# Designing a minibinder against a PA2169 family protein

The target is a PA2169 family four-helix-bundle protein from Betaproteobacteria.

Target sequence: MCALSLSGVQNMADNSADRDDVIDVLQDLAECSKDGEYGFRACAEQADRADLKAMFLQRAADCRNAVAELNEHIRSMGGNITEHGSAAAAIHRGWVAVKTTLTTYDDKAVLEECERGEDNAKARYMNALKKPLPAAVQLIVERQYQGVLRNHEQIKSLRDQFRATA

Starting binder: SPPRPGETPGERAERIRLRGWFIRILPQLYRLLAAGYQFLADNPDDEEGRALVQQTIAEVRELEVEVIAKIEARA

A model of the two together, with the target as the first chain:
């Protein structure tokens, strides 16, 4: 049947994603981004250099905006939003905020902790993009991922400057 | 807290400031430990959540020891 290609044409975006699985992916990224918001806000309060403080405030705002955008899509799909998170994640986020505040009373330690958080965010976005996602959702996640990559490189470059001068 | 031998006024002020900083952190650590232990009691079957909370508790307790030592060193 030479026309099998017509009858067998598949649109990958149409048949590959379960709505609950897509919601789970977006919820995971929203929790990751909420952890980032808490951590960067605490780091901004503690940073001594004005340029680091401004960078941390901008990163915290980026995380908050990412959560809001992801929650909009989760809600439109009938899923529960990540304003409250899981109880385990909330305890971890509280610890991240306290640890960052206390253990980052010098700017080198702040940058090392931030890089660890960005490494985790990068990995979680990479894993999300390996899963079948509707095209509109994939575009959003890819855009947020590119933001994570840019911020990760900025933090790594600054961290390397402190290590080179230690 | 009286001046230490050889301590400048600036050094004394910084010692007192840092001690106060560490003292203000302790209640936050204790609230995290309480929440963590409550989570473990309430959620015997949540394997991933329990693992995260157990790791968090261990890290909080390590920091608690360090914070108490920093407070005592600045008495």
């Amino acid at each position: 049947m030479c026309a099998l290609s017509l009858s067998g044409v598949q649109n990958m975006a149409d048949n590959s994603a379960d709505r609950d699985d897509v919601i789970d992916v977006l919820q995971d990224l929203a929790e990751c981004s909420k952890d980032g918001e808490y951590g960067f806000r605490a780091c901004a309060e503690q940073a001594d250099r004005a340029d680091l403080k401004a960078m941390f405030l901008q990163r915290a705002a980026d995380c908050r905006n990412a959560v809001a955008e992801l929650n909009e899509h989760i809600r439109s799909m009938g899923g529960n939003i990540t304003e409250h998170g899981s109880a385990a994640a909330a305890i971890h986020r509280g610890w991240v905020a306290v640890k960052t505040t206390l253990t980052t009373y010098d700017d080198k330690a702040v940058l090392e902790e931030c890089e660890r958080g960005e490494d985790n965010a990068k990995a979680r976005y990479m894993n999300a993009l390996k899963k079948p996602l509707p095209a509109a959702v994939q575009l959003i996640v890819e855009r947020q991922y590119q933001g994570v990559l840019r911020n990760h490189e900025q933090i790594k470059s600054l961290r390397d400057q402190f290590r080179a001068t230690a | 807290s009286p001046p230490r031998p050889g301590e400048t006024p600036g050094e004394r002020a910084e010692r007192i400031r840092l001690r106060g900083w560490f003292i203000r952190i302790l209640p936050q650590l204790y609230r995290l430990l309480a929440a963590g232990y409550q989570f473990l009691a309430d959620n015997p079957d949540d394997e991933e959540g329990r693992a995260l909370v157990q790791q968090t508790i261990a890290e909080v307790r390590e920091l608690e020891v360090e914070v108490i030592a920093k407070i005592e060193a600045r008495a």

All structures here are computed rather than measured, so every effect on binding is a prediction.

## Variant 1: L32I + L52V

Binder residues L32, in helix 1, and L52, in helix 2, have no dependable contacts, because the starting design cannot be placed reliably on the target. With both replacements, the prediction is about level. I32 is modelled against target W95 and V98, and V52 against target H92, but these conservative exchanges bring no advantage and are dropped.

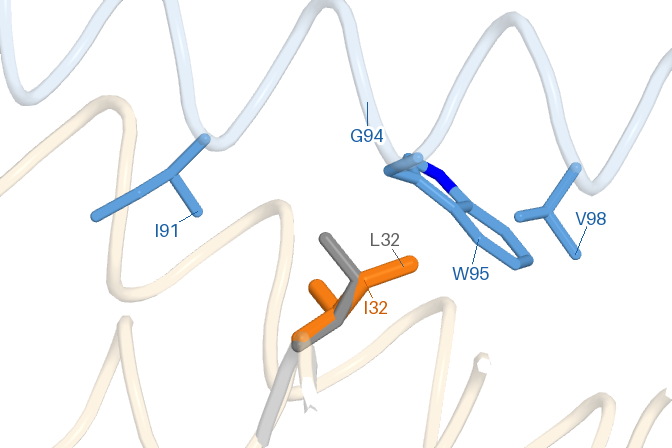
L32I near target I91, G94, W95 and V98, with the old binder laid onto the new pose, the old side chain gray, the new one orange and target residues blue. Dashes in these pictures mark polar contacts in a single prediction; the discussion ignores those that don't recur across predictions.

## Variant 2: A35V

Binder A35, in helix 1, likewise has no known partner. Valine leaves the prediction essentially unchanged. The binder's placement is still uncertain, so alanine stays.

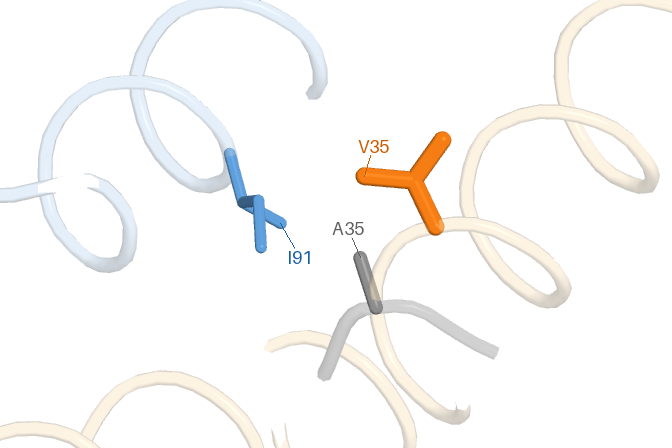
A35V beside target I91.

## Variant 3: V53A

Binder V53 lies in helix 2, also without established contacts. Shortening it makes no appreciable difference to the prediction. A53 has no consistent partner on the target, and valine is retained.

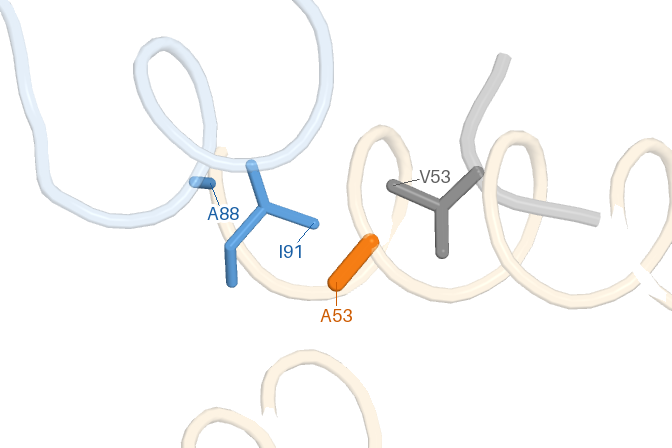
V53A near target A88 and I91.

## Variant 4: W21H

W21 is a bulky helix 1 residue of the still unplaced binder. The histidine variant comes out ahead in the prediction and becomes the best design so far. H21 hydrogen-bonds to the backbone of target T101 and L102 and rests against both residues and Y105. A smaller, more polar ring probably suits this exposed backbone better than tryptophan does.

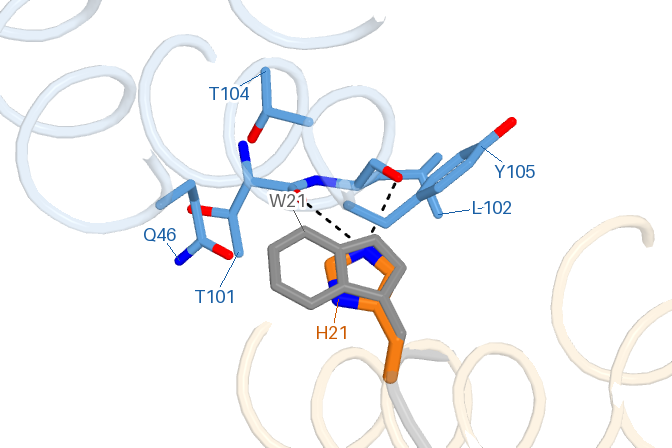
W21H among target Q46, T101, L102, T104 and Y105, with the old binder laid onto the new pose.

## Variant 5: A35Q

Binder A35 now touches target I91. With glutamine, the modelled interface holds steady. Q35 meets the same isoleucine, and its amide finds no hydrogen-bond partner there, so the extra length seems to add little. Alanine remains.

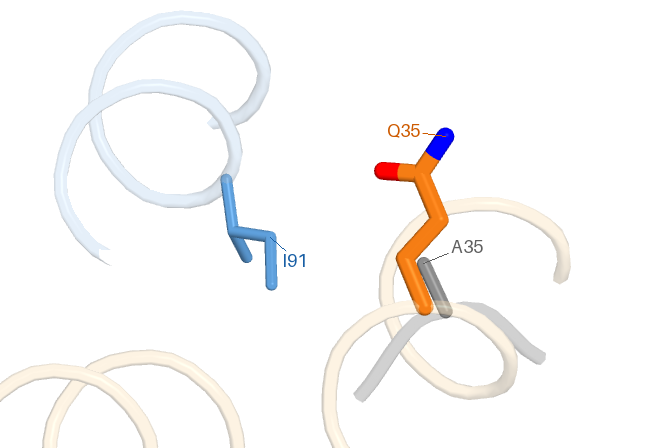
A35Q next to target I91.

## Variant 6: H21N

Binder H21 contacts the backbone of target T101 and L102, along with Y105. Asparagine comes out behind in the prediction, and the binder's position becomes uncertain again. Polarity alone is evidently insufficient: asparagine may lack the reach and packing surface of histidine, which stays.

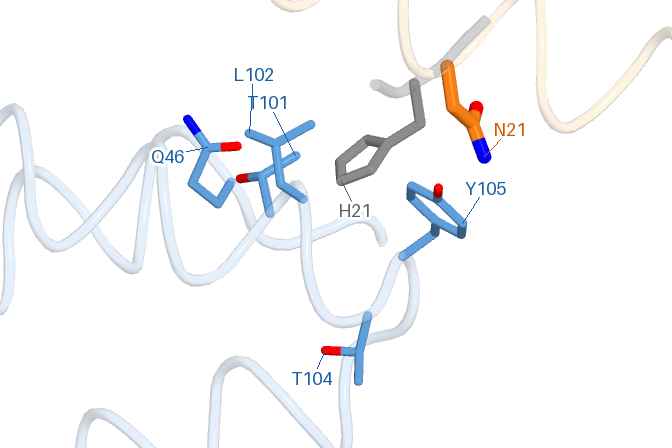
H21N near target Q46, T101, L102, T104 and Y105.

## Variant 7: L52A + E59M

In binder helix 2, L52 lies against target A88 and H92, while E59 touches and hydrogen-bonds to target W95. The pair of replacements is roughly neutral in the prediction. A52 loses regular contact, and M59 keeps only the packing on W95. Elsewhere, binder L29 reaches target V98, and binder V53 and T56 reach target I91, perhaps offsetting the losses. Neither replacement is kept.

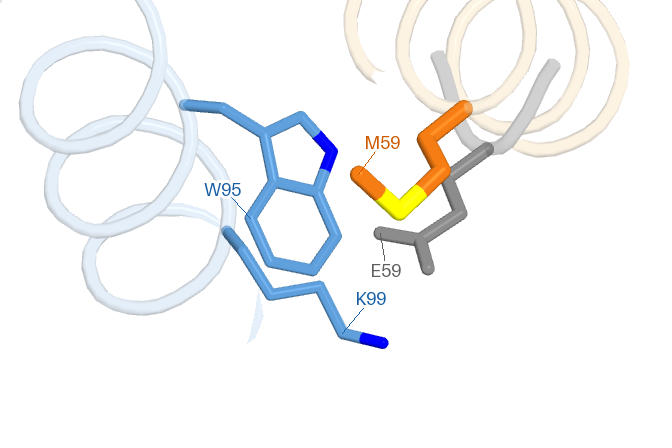
E59M beside target W95 and K99.

## Variant 8: Q28M + L32Y

Binder Q28 touches target V98, and binder L32, a turn along helix 1, covers target G94, W95 and V98. The modelled interface improves, and both replacements enter the best design so far.

M28 lies against target A42, E45 and L102. Y32 retains the leucine's partners and adds a hydrogen bond to the G94 backbone. The binder also resettles: its F22, I25 and L63 leave target L102, while its R17 forms a salt bridge with target D48 and its H21 engages target Q46 and D48. This variant alone cannot apportion the credit.

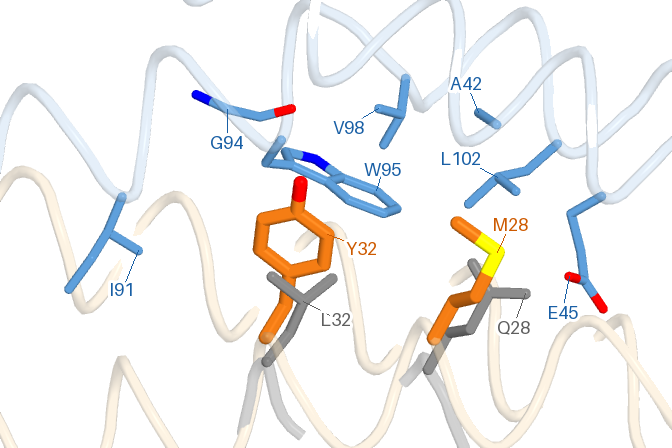
Q28M + L32Y among target A42, E45, G94, W95, V98 and L102, with the old binder laid onto the new pose.

## Variant 9: E59Q

Besides its packing and hydrogen bond with target W95, binder E59 now has a salt bridge to target K99. Glutamine makes the modelled interface deteriorate, so glutamate stays. Q59 preserves both W95 interactions but cannot form the salt bridge, and binder R17 and H21 lose their links to target D48. The charge probably matters in this pose. Methionine was tolerated, alongside L52A, in an earlier pose that lacked the bridge.

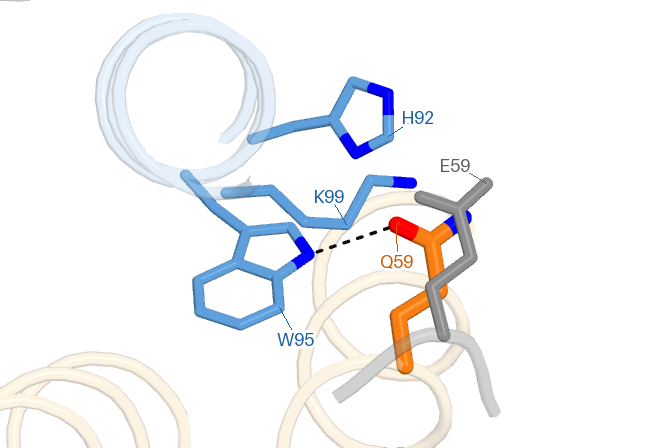
E59Q near target H92, W95 and K99.

## Variant 10: H21F + F22H + V60Q

Binder H21 touches target Q46 and Y105 and hydrogen-bonds to D48. Binder F22 also touches Y105, and V60, in helix 2, meets target W95. This combination comes out behind in the prediction and is discarded.

F21 contacts target Q46, T103, T104 and Y105 but has no side-chain donor for D48. H22 falls out of contact, while Q60 still meets W95. Binder Y32 also loses its bond to target G94. The missing hydrogen bonds may contribute, but no single replacement can be blamed.

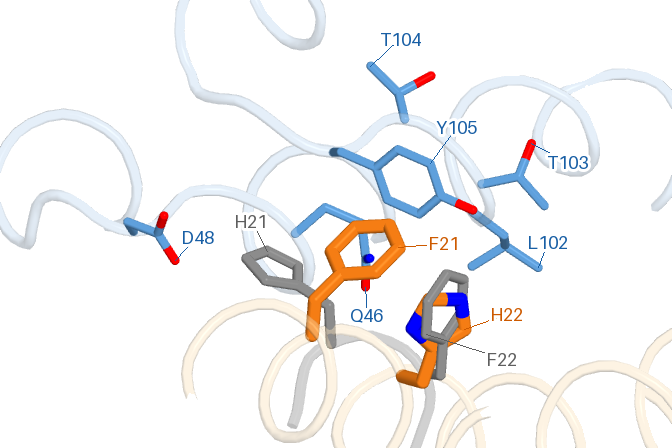
H21F + F22H near target Q46, D48, T103, T104 and Y105.

## Variant 11: E59W

Binder E59 again starts from its interactions with target W95 and K99. Tryptophan comes out far behind in the prediction and is not adopted. W59 lies against target H92 and W95, giving up both the hydrogen bond and the salt bridge. Contacts shift in helix 1 too, where binder H21 trades its bond to target D48 for one to Q46. The rigid ring probably disturbs the fit beyond the cost of losing the charge.

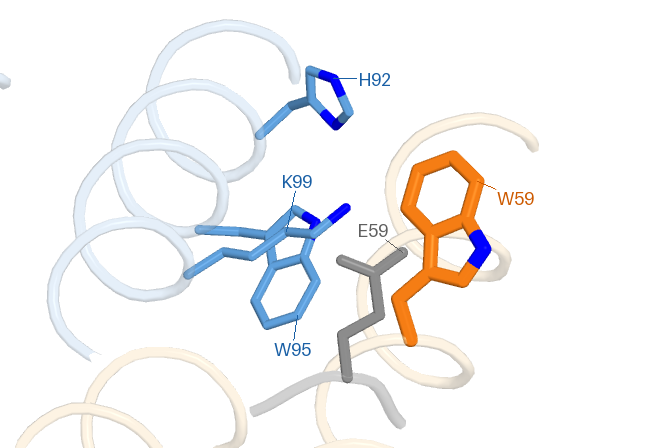
E59W beside target H92, W95 and K99.

## Variant 12: H21R

Binder H21 sits against target Q46 and Y105, with a hydrogen bond to D48. With arginine the modelled interface improves, giving a new best design so far.

R21 forms a salt bridge with target D48 and hydrogen-bonds to the backbones of Q46, T104 and D106 and to the T104 side chain, while still touching Y105. Binder R24 gains a bond to the backbone of target E45. Arginine's reach, positive charge and multiple donors appear well matched to this cluster of oxygen atoms.

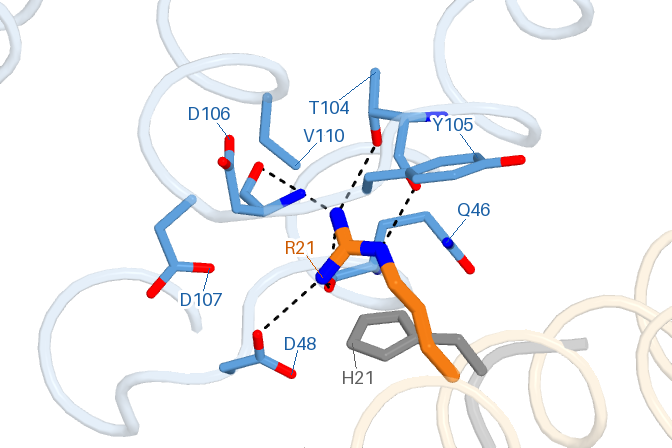
H21R among target Q46, D48, T104, Y105 and D106.

## Variant 13: Y32L

Binder Y32 covers target G94, W95 and V98 and hydrogen-bonds to the G94 backbone. Restoring leucine puts the design behind in the prediction, so tyrosine stays. L32 keeps G94 and W95 but loses V98 and the hydrogen bond, and binder L29 parts from W95. In this setting, tyrosine's larger ring and hydroxyl probably both help.

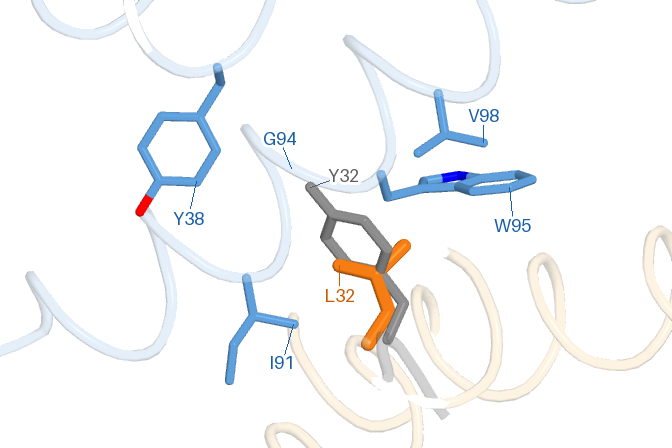
Y32L near target Y38, I91, G94, W95 and V98.

## Variant 14: M28Q

Binder M28 nestles against target A42, E45 and L102. The modelled interface deteriorates when glutamine returns. Q28 gains a hydrogen bond to E45 and still touches L102, but loses the packing on A42 and E45. A flexible nonpolar side chain seems worth more here than one polar bond, and methionine is kept.

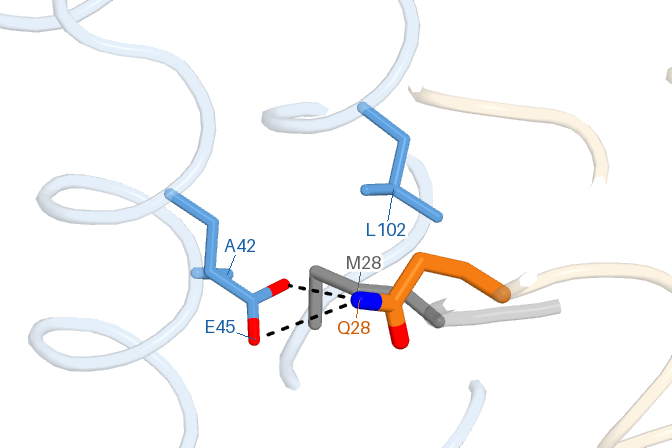
M28Q beside target A42, E45 and L102.

## Variant 15: A75Q

A75, the binder's C-terminal residue, has no lasting contact with the target. The prediction hardly moves with glutamine. Q75 is equally uninvolved, as expected away from the interface, and the replacement is set aside.

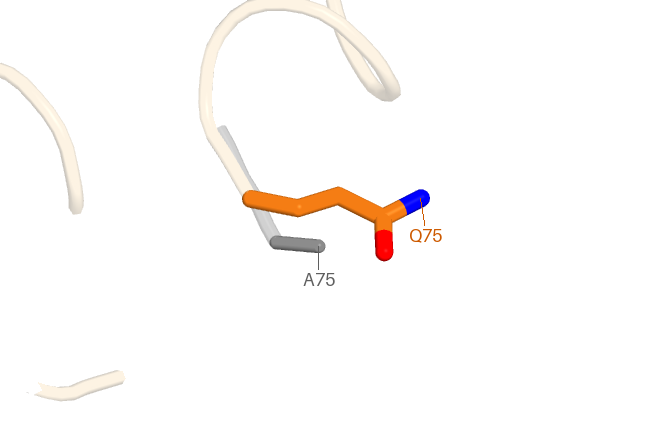
A75Q, with no target residue close enough to be drawn.

## Variant 16: L52E

Binder L52 rests on target A88, A89 and H92. Glutamate comes out behind in the prediction, so leucine remains. E52 touches only H92. Since valine and alanine were tolerated in earlier paired replacements, the likelier problem is a charge beside two nonpolar alanines, rather than lost packing alone.

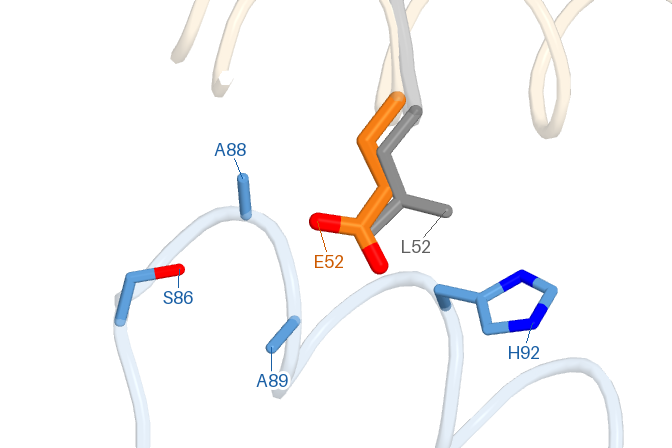
L52E near target S86, A88, A89 and H92.

## Variant 17: I25Q + Y32L + A75Q

In helix 1, binder I25 touches target Q46 and L102, and binder Y32 covers target G94, W95 and V98 with its backbone bond to G94. Binder A75 touches nothing on the target. Together, the replacements come out ahead in the prediction, and all three are carried forward.

Q25 still lies against target L102 and now hydrogen-bonds to its backbone. L32 keeps only G94 and W95, and Q75 stays clear. Binder R24 gains contacts with target E45 and Q46, while binder M28 trades target E45 for R41. Because Y32L alone was unfavorable and A75Q neutral, I25Q is the likeliest source of the gain, although it was never tested by itself.

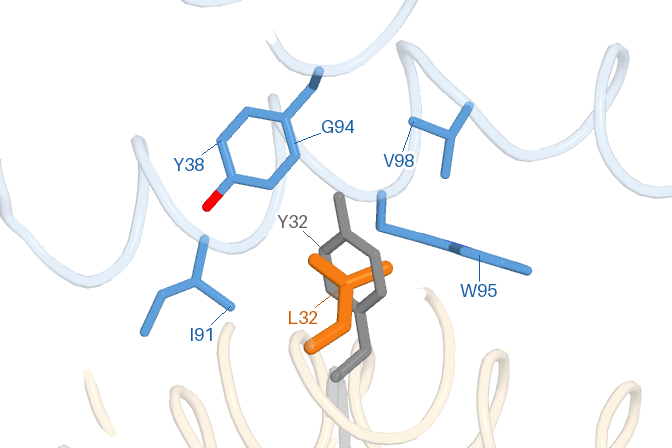
Y32L, one of this variant's replacements, near target Y38, I91, G94, W95 and V98.

## The resulting design

Variant 17 is the best overall. It comes out far ahead of the starting binder in the prediction, with a confidently modelled interface. Its net changes are W21R + I25Q + Q28M + A75Q.

Final binder: SPPRPGETPGERAERIRLRGRFIRQLPMLYRLLAAGYQFLADNPDDEEGRALVQQTIAEVRELEVEVIAKIEARQ

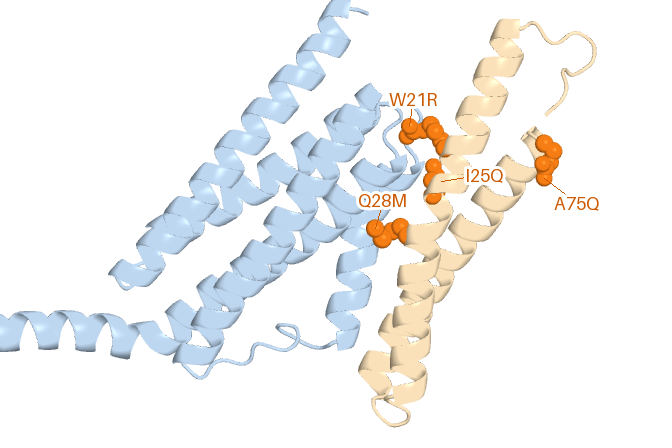
The whole final complex, with the target pale blue, the binder pale orange and side chains that differ from the start as orange spheres.

## What this target wants from a binder

At the polar end of the site, the predictions favor long, positively charged hydrogen-bond donors. Binder R21 is the clearest case, linking target D48 to backbone groups of Q46, T104 and Y105. Binder R17 and R24 also pair with D48, and R31 with target E45, although R24 and R31 sit near the like charges of target K53 and R41. Binder L18 and F22 supply nonpolar contact with target Y105.

In the middle, the predictions favor methionine at binder position 28, against target R41, A42, V98 and L102, and probably glutamine at 25 for the L102 backbone. At binder position 32, over target G94 and W95, tyrosine beats leucine in the direct comparison, though the best design carries leucine.

Target W95 is also surrounded by binder T56, E59, V60 and L63. Glutamate is favored at 59, where it hydrogen-bonds to W95 and, in some models, pairs with target K99. Farther along, binder A35, F39, L52 and V53 provide nonpolar cover around target A88, I91 and H92.

The predictions argue against tryptophan or asparagine at binder position 21, glutamine at 28, glutamate at 52, and glutamine or especially tryptophan at 59. The single replacements tried at 35, 53 and 75 make little predicted difference.